The target, a bacterial PBP domain-containing protein: MLNHARALVLIMVGYSCAATARDIALISHKSNPVTAMAMPELAKICKGQTNRWPDGKAVTLVTRSPDAPEMKIVVEKVYAMPKDEVNAAIDTANRGRADHPAIIIVASDEALVQKVQSTPGAIGLVDVYSITGGVNVLKIGGKLPLEPGYSLHGN

The starting design, a 66-residue minibinder: QEEETEEERLERELDKAFLKVFRKQEENGDGGEVVANRFRALRELRARAAAGASPSEVLAAIPRLL

A model of the two together, with the target as the first chain:
Amino acid sequence: MLNHARALVLIMVGYSCAATARDIALISHKSNPVTAMAMPELAKICKGQTNRWPDGKAVTLVTRSPDAPEMKIVVEKVYAMPKDEVNAAIDTANRGRADHPAIIIVASDEALVQKVQSTPGAIGLVDVYSITGGVNVLKIGGKLPLEPGYSLHGN
Amino acid sequence: QEEETEEERLERELDKAFLKVFRKQEENGDGGEVVANRFRALRELRARAAAGASPSEVLAAIPRLL
Repeated sequence: MLNHARALVLIMVGYSCAATARDIALISHKSNPVTAMAMPELAKICKGQTNRWPDGKAVTLVTRSPDAPEMKIVVEKVYAMPKDEVNAAIDTANRGRADHPAIIIVASDEALVQKVQSTPGAIGLVDVYSITGGVNVLKIGGKLPLEPGYSLHGN
Repeated sequence: QEEETEEERLERELDKAFLKVFRKQEENGDGGEVVANRFRALRELRARAAAGASPSEVLAAIPRLL
């Protein structure tokens, strides 16, 4: 773990802060047969408007806080609403599904990937460089993360 | 293309390596330990580059991971 050294590394490399968070990947539990998704479908899931996969499993979104820097592109392009409204939508989605949580907020990318790995029906939005395997990586609008034209491409 | 710095080339090659792993996983359904080891090694290489490791050393290591 590189506590204070991470700050020093950023200074040494840090002429370009734009190199830190690039693409947000869409990942899912390995048992999920879905391999691709259009942006409108992803938006419904993220807003808690899609309850079940075609196989009947409950849809669970695992994500970072809307306040996390890496979530900026998700707020802008997937939710397409002010951050306060995103927080309200998450709160509303979870109140409506007390017996199976719609949206789980995690404190780190590692926790995000692990939760998706262990939860059938889970899907997650995570920094592409945090993927450790053991999950499916989905196409959004026909593109994989890091392909030219991928829609969740951050600065 | 204008001029590409060695750091820019390194970022591009690391992204290509990640994408290659994503494509192989999609094509083969190849999961488990092999895929996890490739992701871990790429993340470690990327961390070494961010920590100031020589771009040429990191670039040389990428083909051995794939």

The site ran from target V128 to E147 and consisted of a short helical stretch carrying Y129, followed by loops. It offered the hydrophobic side chains of V128, I131, V137, L144, P145 and L146, exposed backbone around G133 to V135, and the charges of K139 and E147. All structures and binding outcomes described here are computational estimates, and none was measured.

On helix 1 of the starting binder, D15 and F18 lay against target Y129 and L146, with D15 also hydrogen-bonded to the tyrosine. Binder L19 rested on target L144, L146 and E147, and binder F22 sat among V128, I131, V137, P145 and L146. Binder R23 and E26 formed salt bridges to target E147 and K139, respectively, and binder Q25 hydrogen-bonded to the V135 backbone. On helix 2, F39 covered target I131 to G133, while R43 and R46 both reached target Y129. This design was the first lead.

With F22→W, computed binding went down sharply. The phenylalanine had occupied the middle of the target's hydrophobic patch, and the tryptophan mutant could not be placed on the target with confidence. The larger indole probably did not fit between target I131, V137 and P145, so F22 stayed.

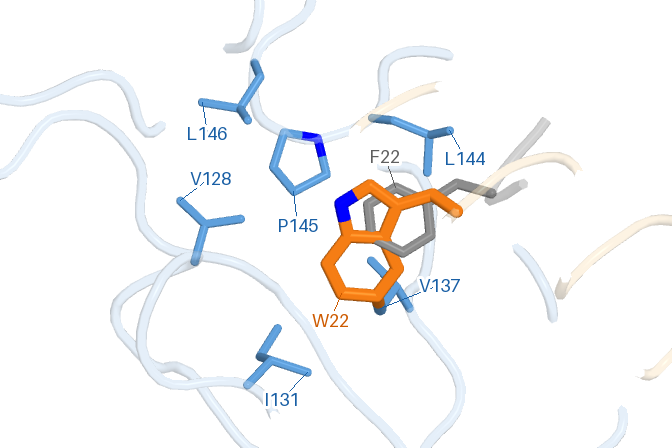
Binder F22→W, with the old side chain in gray, the new one in orange, and target V128, I131, V137, L144, P145 and L146 in blue. These views use one predicted model apiece and draw its polar contacts as dashes; a bond that most other predictions lack is treated as absent in the text.

L19→H was predicted to be strongly deleterious. Leucine had lain across target L144, L146 and E147, whereas histidine gave no reliable binding mode. A flat, polar ring is plausibly a poor partner for the target's leucines. The mutation was dropped.

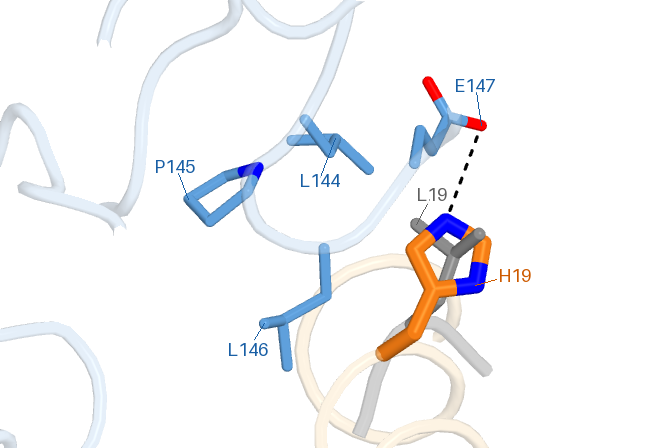
Binder L19→H beside target L144, P145, L146 and E147.

F18→Y was predicted to boost binding. Tyrosine lay against target Y129 and L146 just as phenylalanine had, and no new hydrogen bond appeared, so the contacts did not explain the gain. The hydroxyl may suit a partly exposed position while the ring preserves the packing. This mutant became the current lead.

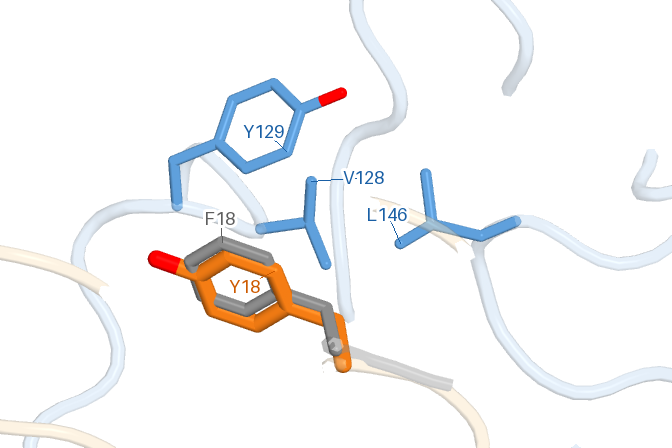
Binder F18→Y with target V128, Y129 and L146.

For Q25→W + R46→W, computed binding fell far below that of the current lead. Binder Q25 had hydrogen-bonded to the backbone of target V135, and R46 had leaned on target Y129, but the mutant had no dependable pose. Either the loss of the glutamine amide or the added bulk could have been responsible, and the pair was discarded without being separated.

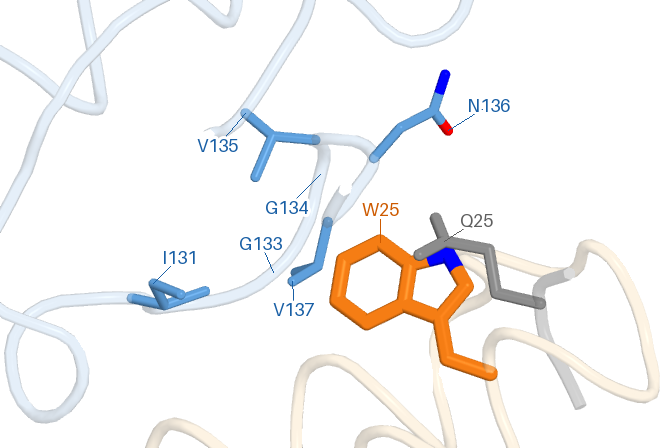
Binder Q25→W near target I131 and the stretch from G133 to V137.

Y18→E + Q25→M was predicted to diminish binding greatly. It removed both the ring that met target Y129 and L146 and the amide that bonded to the V135 backbone, and no trustworthy complex emerged. From this mutant alone, either change might have sufficed. Neither was kept.

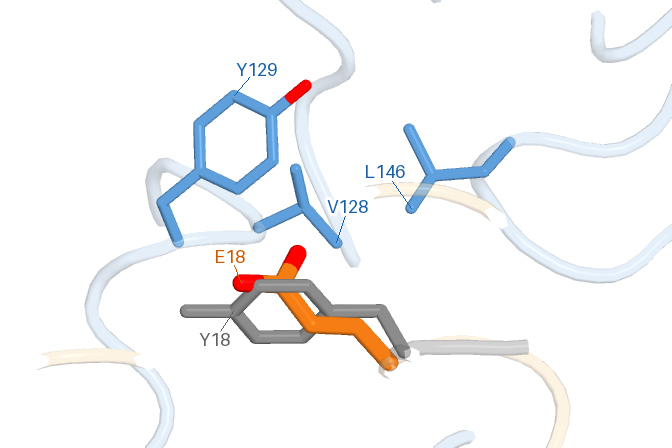
Binder Y18→E, with the mutant laid onto the earlier design's pose, next to target V128, Y129 and L146.

Y18→E on its own also sent computed binding steeply down. The binder's placement was again uncertain, so Q25→M was not needed for a loss of this size. Phenylalanine and tyrosine had both packed against target Y129 and L146, which suggests that this surface suits an aromatic ring much better than a carboxylate, a group that is costly to remove from water. Y18 was retained.

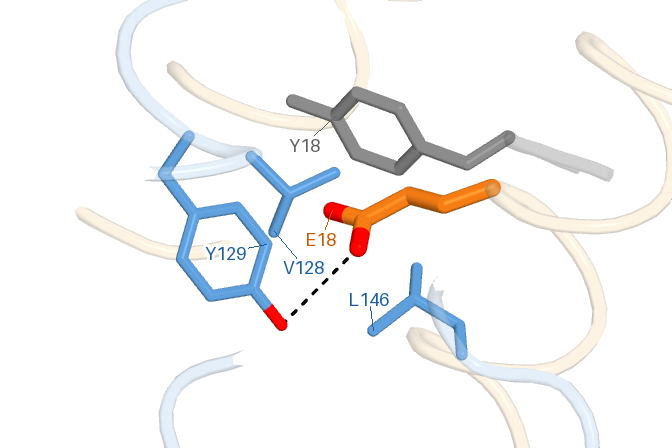
Binder Y18→E with target V128, Y129 and L146.

E11→Q was predicted to be neutral. Neither side chain at this helix 1 position made a lasting contact with the target, which fits the indifference to losing its charge. The current lead was unchanged.

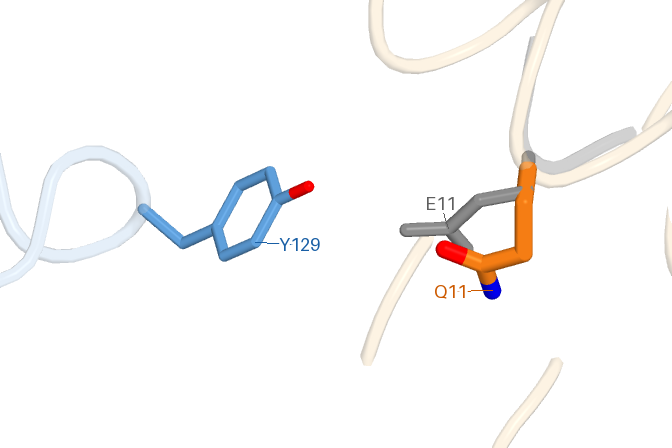
Binder E11→Q shown with target Y129.

Q25→W + F39→Y + R46→W was predicted to be highly deleterious. In a shifted pose, binder W25 traded the hydrogen bond to V135 for packing against target I131, G133 and V137. Binder Y39 hydrogen-bonded to the I131 backbone and touched I131 and T132 but no longer G133, while W46 stayed on target Y129. These reasonable-looking contacts did not explain the loss. The two tryptophans had already fared badly without Y39, making them the likelier cause, and the mutant was set aside.

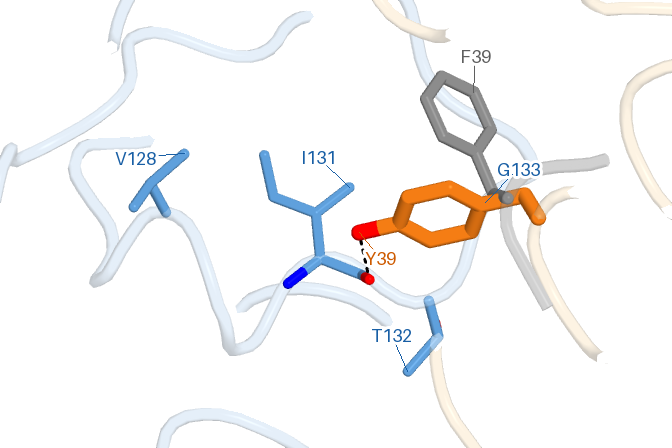
Binder F39→Y in the triple mutant, with target V128, I131, T132 and G133.

Computed binding went down with L19→A. In the current lead, this leucine packed against target L144 and E147, whereas alanine only grazed P145 and L146. A methyl group was probably too short to fill the space, although the penalty was milder than for the polar histidine. L19 stayed.

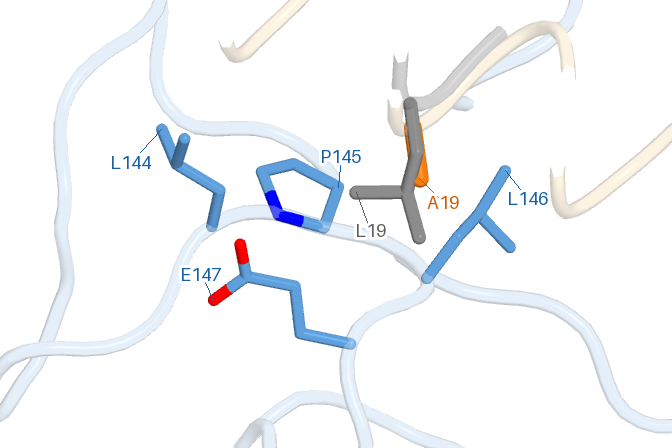
Binder L19→A facing target L144, P145, L146 and E147.

With F39→Y alone, computed binding went up. The ring on helix 2 still covered target I131, T132 and G133, without the backbone hydrogen bond seen in the triple mutant, and the salt bridge from binder E26 to target K139 was lost. The contacts therefore gave no clear reason for the gain, but the result strengthened the case against the tryptophan pair. The current lead now carried Y18 and Y39.

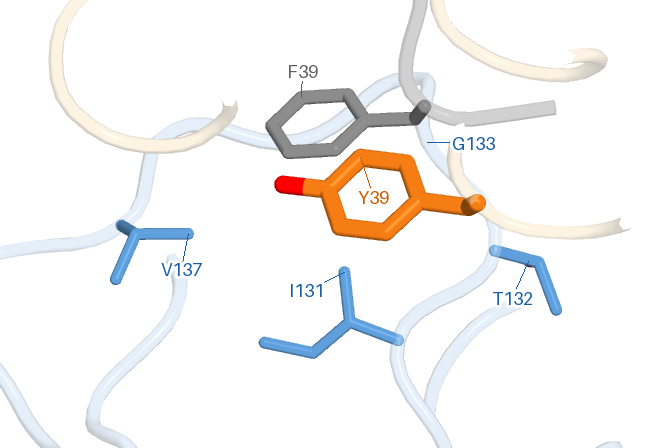
Binder F39→Y with target I131, T132, G133 and V137.

R46→I left computed binding about where it was. Isoleucine packed against target Y129 as arginine had, suggesting that this contact did not need a positive charge. The pose shifted, binder E26 regained its salt bridge to target K139, and binder R43 reached target S130, all without net benefit. R46 was kept.

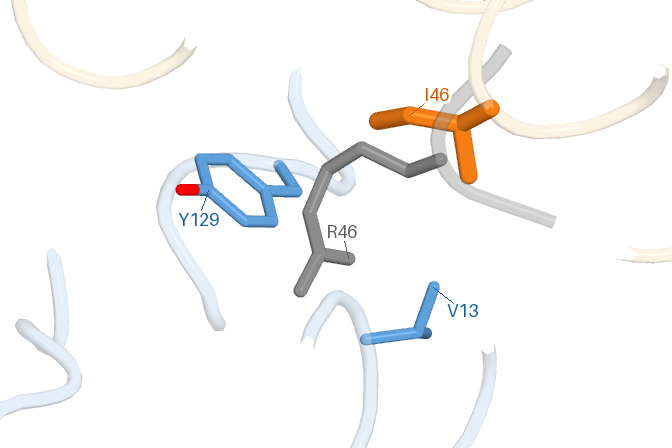
Binder R46→I with target V13 and Y129.

F22→R + G31→N + Y39→F was predicted to diminish binding severely. No convincing pose was found. The mutant put a charge where F22 had met the hydrophobic patch, altered a loop residue with no steady target contact, and undid the favorable change at position 39. Since F39 had supported a defined interface before, arginine at 22 was the main suspect, though it was not tested alone. The current lead stood.

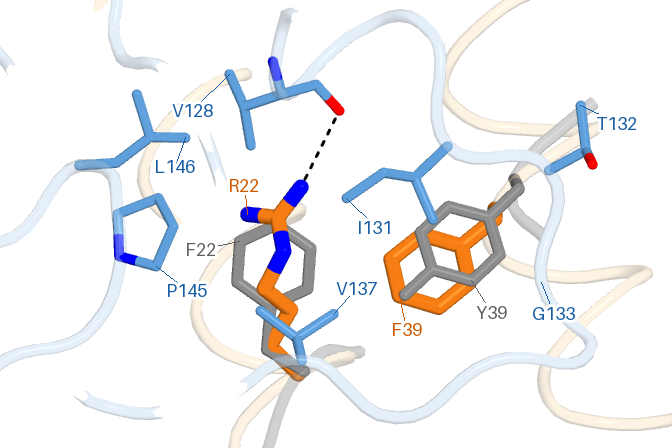
Binder F22→R and Y39→F among target V128, I131, T132, G133, V137, P145 and L146.

F22→L + V35→T was predicted to be beneficial. Leucine kept the contacts with target V137 and P145 but gave up V128, I131 and L146, and binder position 35, on helix 2, had no steady contact before or after. Elsewhere, binder D15 gained packing on target Y129 and R23 on target E147, and E26 recovered its salt bridge to K139, while binder L19 lost target L144. A smaller hydrophobic residue at 22 may have let helix 1 settle differently, but its effect could not be separated from that of the threonine. Both mutations entered the current lead.

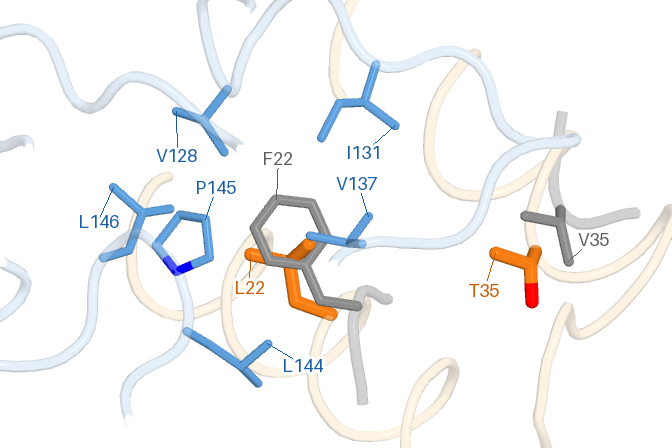
Binder F22→L + V35→T with target V128, I131, V137, L144, P145 and L146.

Q1→D + L19→K brought computed binding down by a wide margin. Binder L19 had rested on target L146 and E147, but lysine held no steady contact and the binder adopted a different pose. Position 1 made no lasting contact in either form. Given the histidine and alanine results, losing the leucine was the more probable cause, and neither mutation was carried forward.

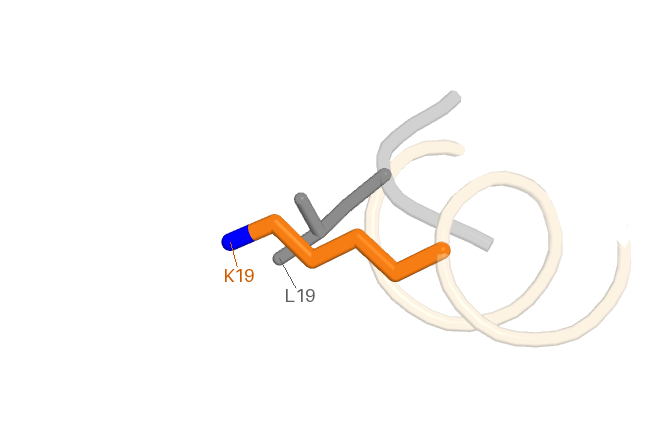
Binder L19→K, with the old binder laid onto the new pose and no target residue close enough to be drawn.

E11→S + K24→E + G31→N was predicted to boost binding. None of these positions, on helix 1 and the loop after it, touched the target steadily before or after. However, binder D30 gained a hydrogen bond to the backbone of target G134. Replacing the flexible glycine next to D30 may have favored a loop shape that presented it to the target, although no single mutation could be credited. The triple mutant became the current lead.

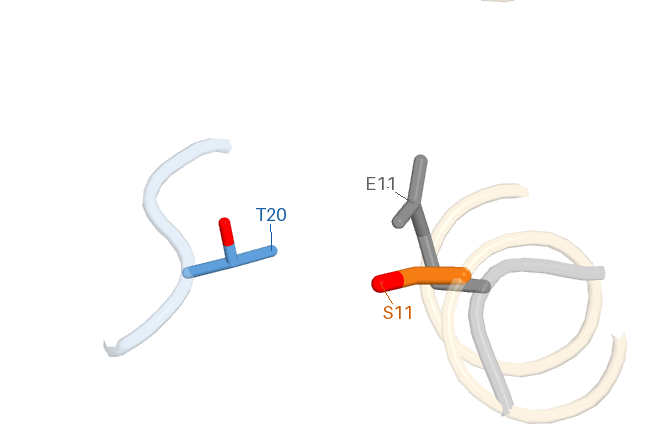
Binder E11→S shown with target T20.

For E8→D + D15→N + E26→W, computed binding was essentially unchanged. Binder position 8 remained without a steady contact, and N15 kept the hydrogen bond to target Y129 but lost the packing on Y129 and L146. W26 gave up the salt bridge, instead lying against target T35, K139 and L144 and hydrogen-bonding to the backbone of that threonine. Binder R23 reached target L144 and binder N31 bonded to target N136, while the bond from D30 to G134 disappeared. Gains and losses may have cancelled, and the current lead was retained.

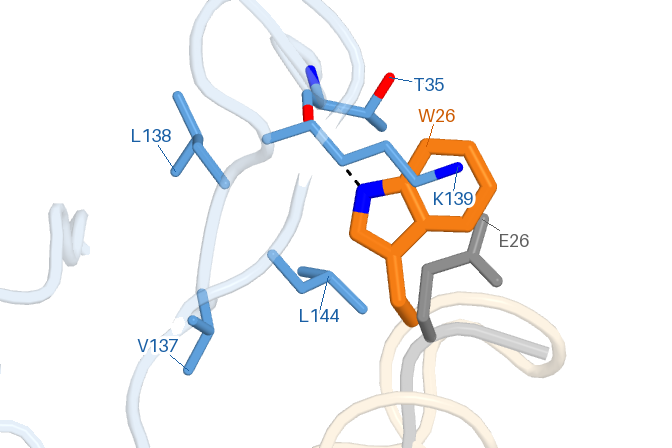
Binder E26→W with target T35, V137, L138, K139 and L144.

The best design overall carried E11→S + F18→Y + F22→L + K24→E + G31→N + V35→T + F39→Y. Its computed binding was far better than that of the start, and its interface was predicted with confidence.

Its sequence: QEEETEEERLSRELDKAYLKVLREQEENGDNGEVTANRYRALRELRARAAAGASPSEVLAAIPRLL

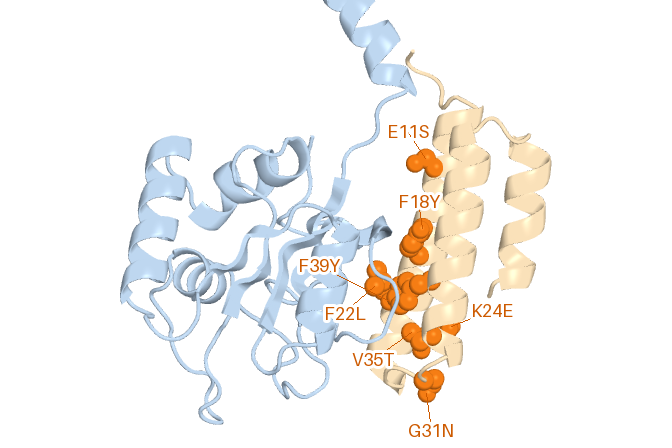
The whole final complex, with the target in pale blue, the binder in pale orange, and the side chains that differ from the start as orange spheres.

Taken together, the predictions favored a binder that laid a closely fitted hydrophobic strip, at positions 18, 19 and 22, across the target surface formed by Y129, V137, P145 and L146. Position 18 did best with an aromatic ring, tyrosine ahead of phenylalanine. Position 19 favored leucine over every replacement tried. Position 22 accepted phenylalanine or leucine, the latter tested only alongside V35→T. On helix 2, tyrosine at 39 was the preferred cover for target I131 to G133.

Polar contacts surrounded this core in the best model: binder D15 and R43 to target Y129, R23 to E147, E26 to K139, and Q25 and D30 to the backbone of V135 and G134. Their individual contributions were not established, and positions 15, 26 and 46 showed room for alternatives. The predictions argued against a charge at 18, and probably at 19 and 22, against a small or polar residue at 19, and against tryptophan at 22 or at 25 and 46 together.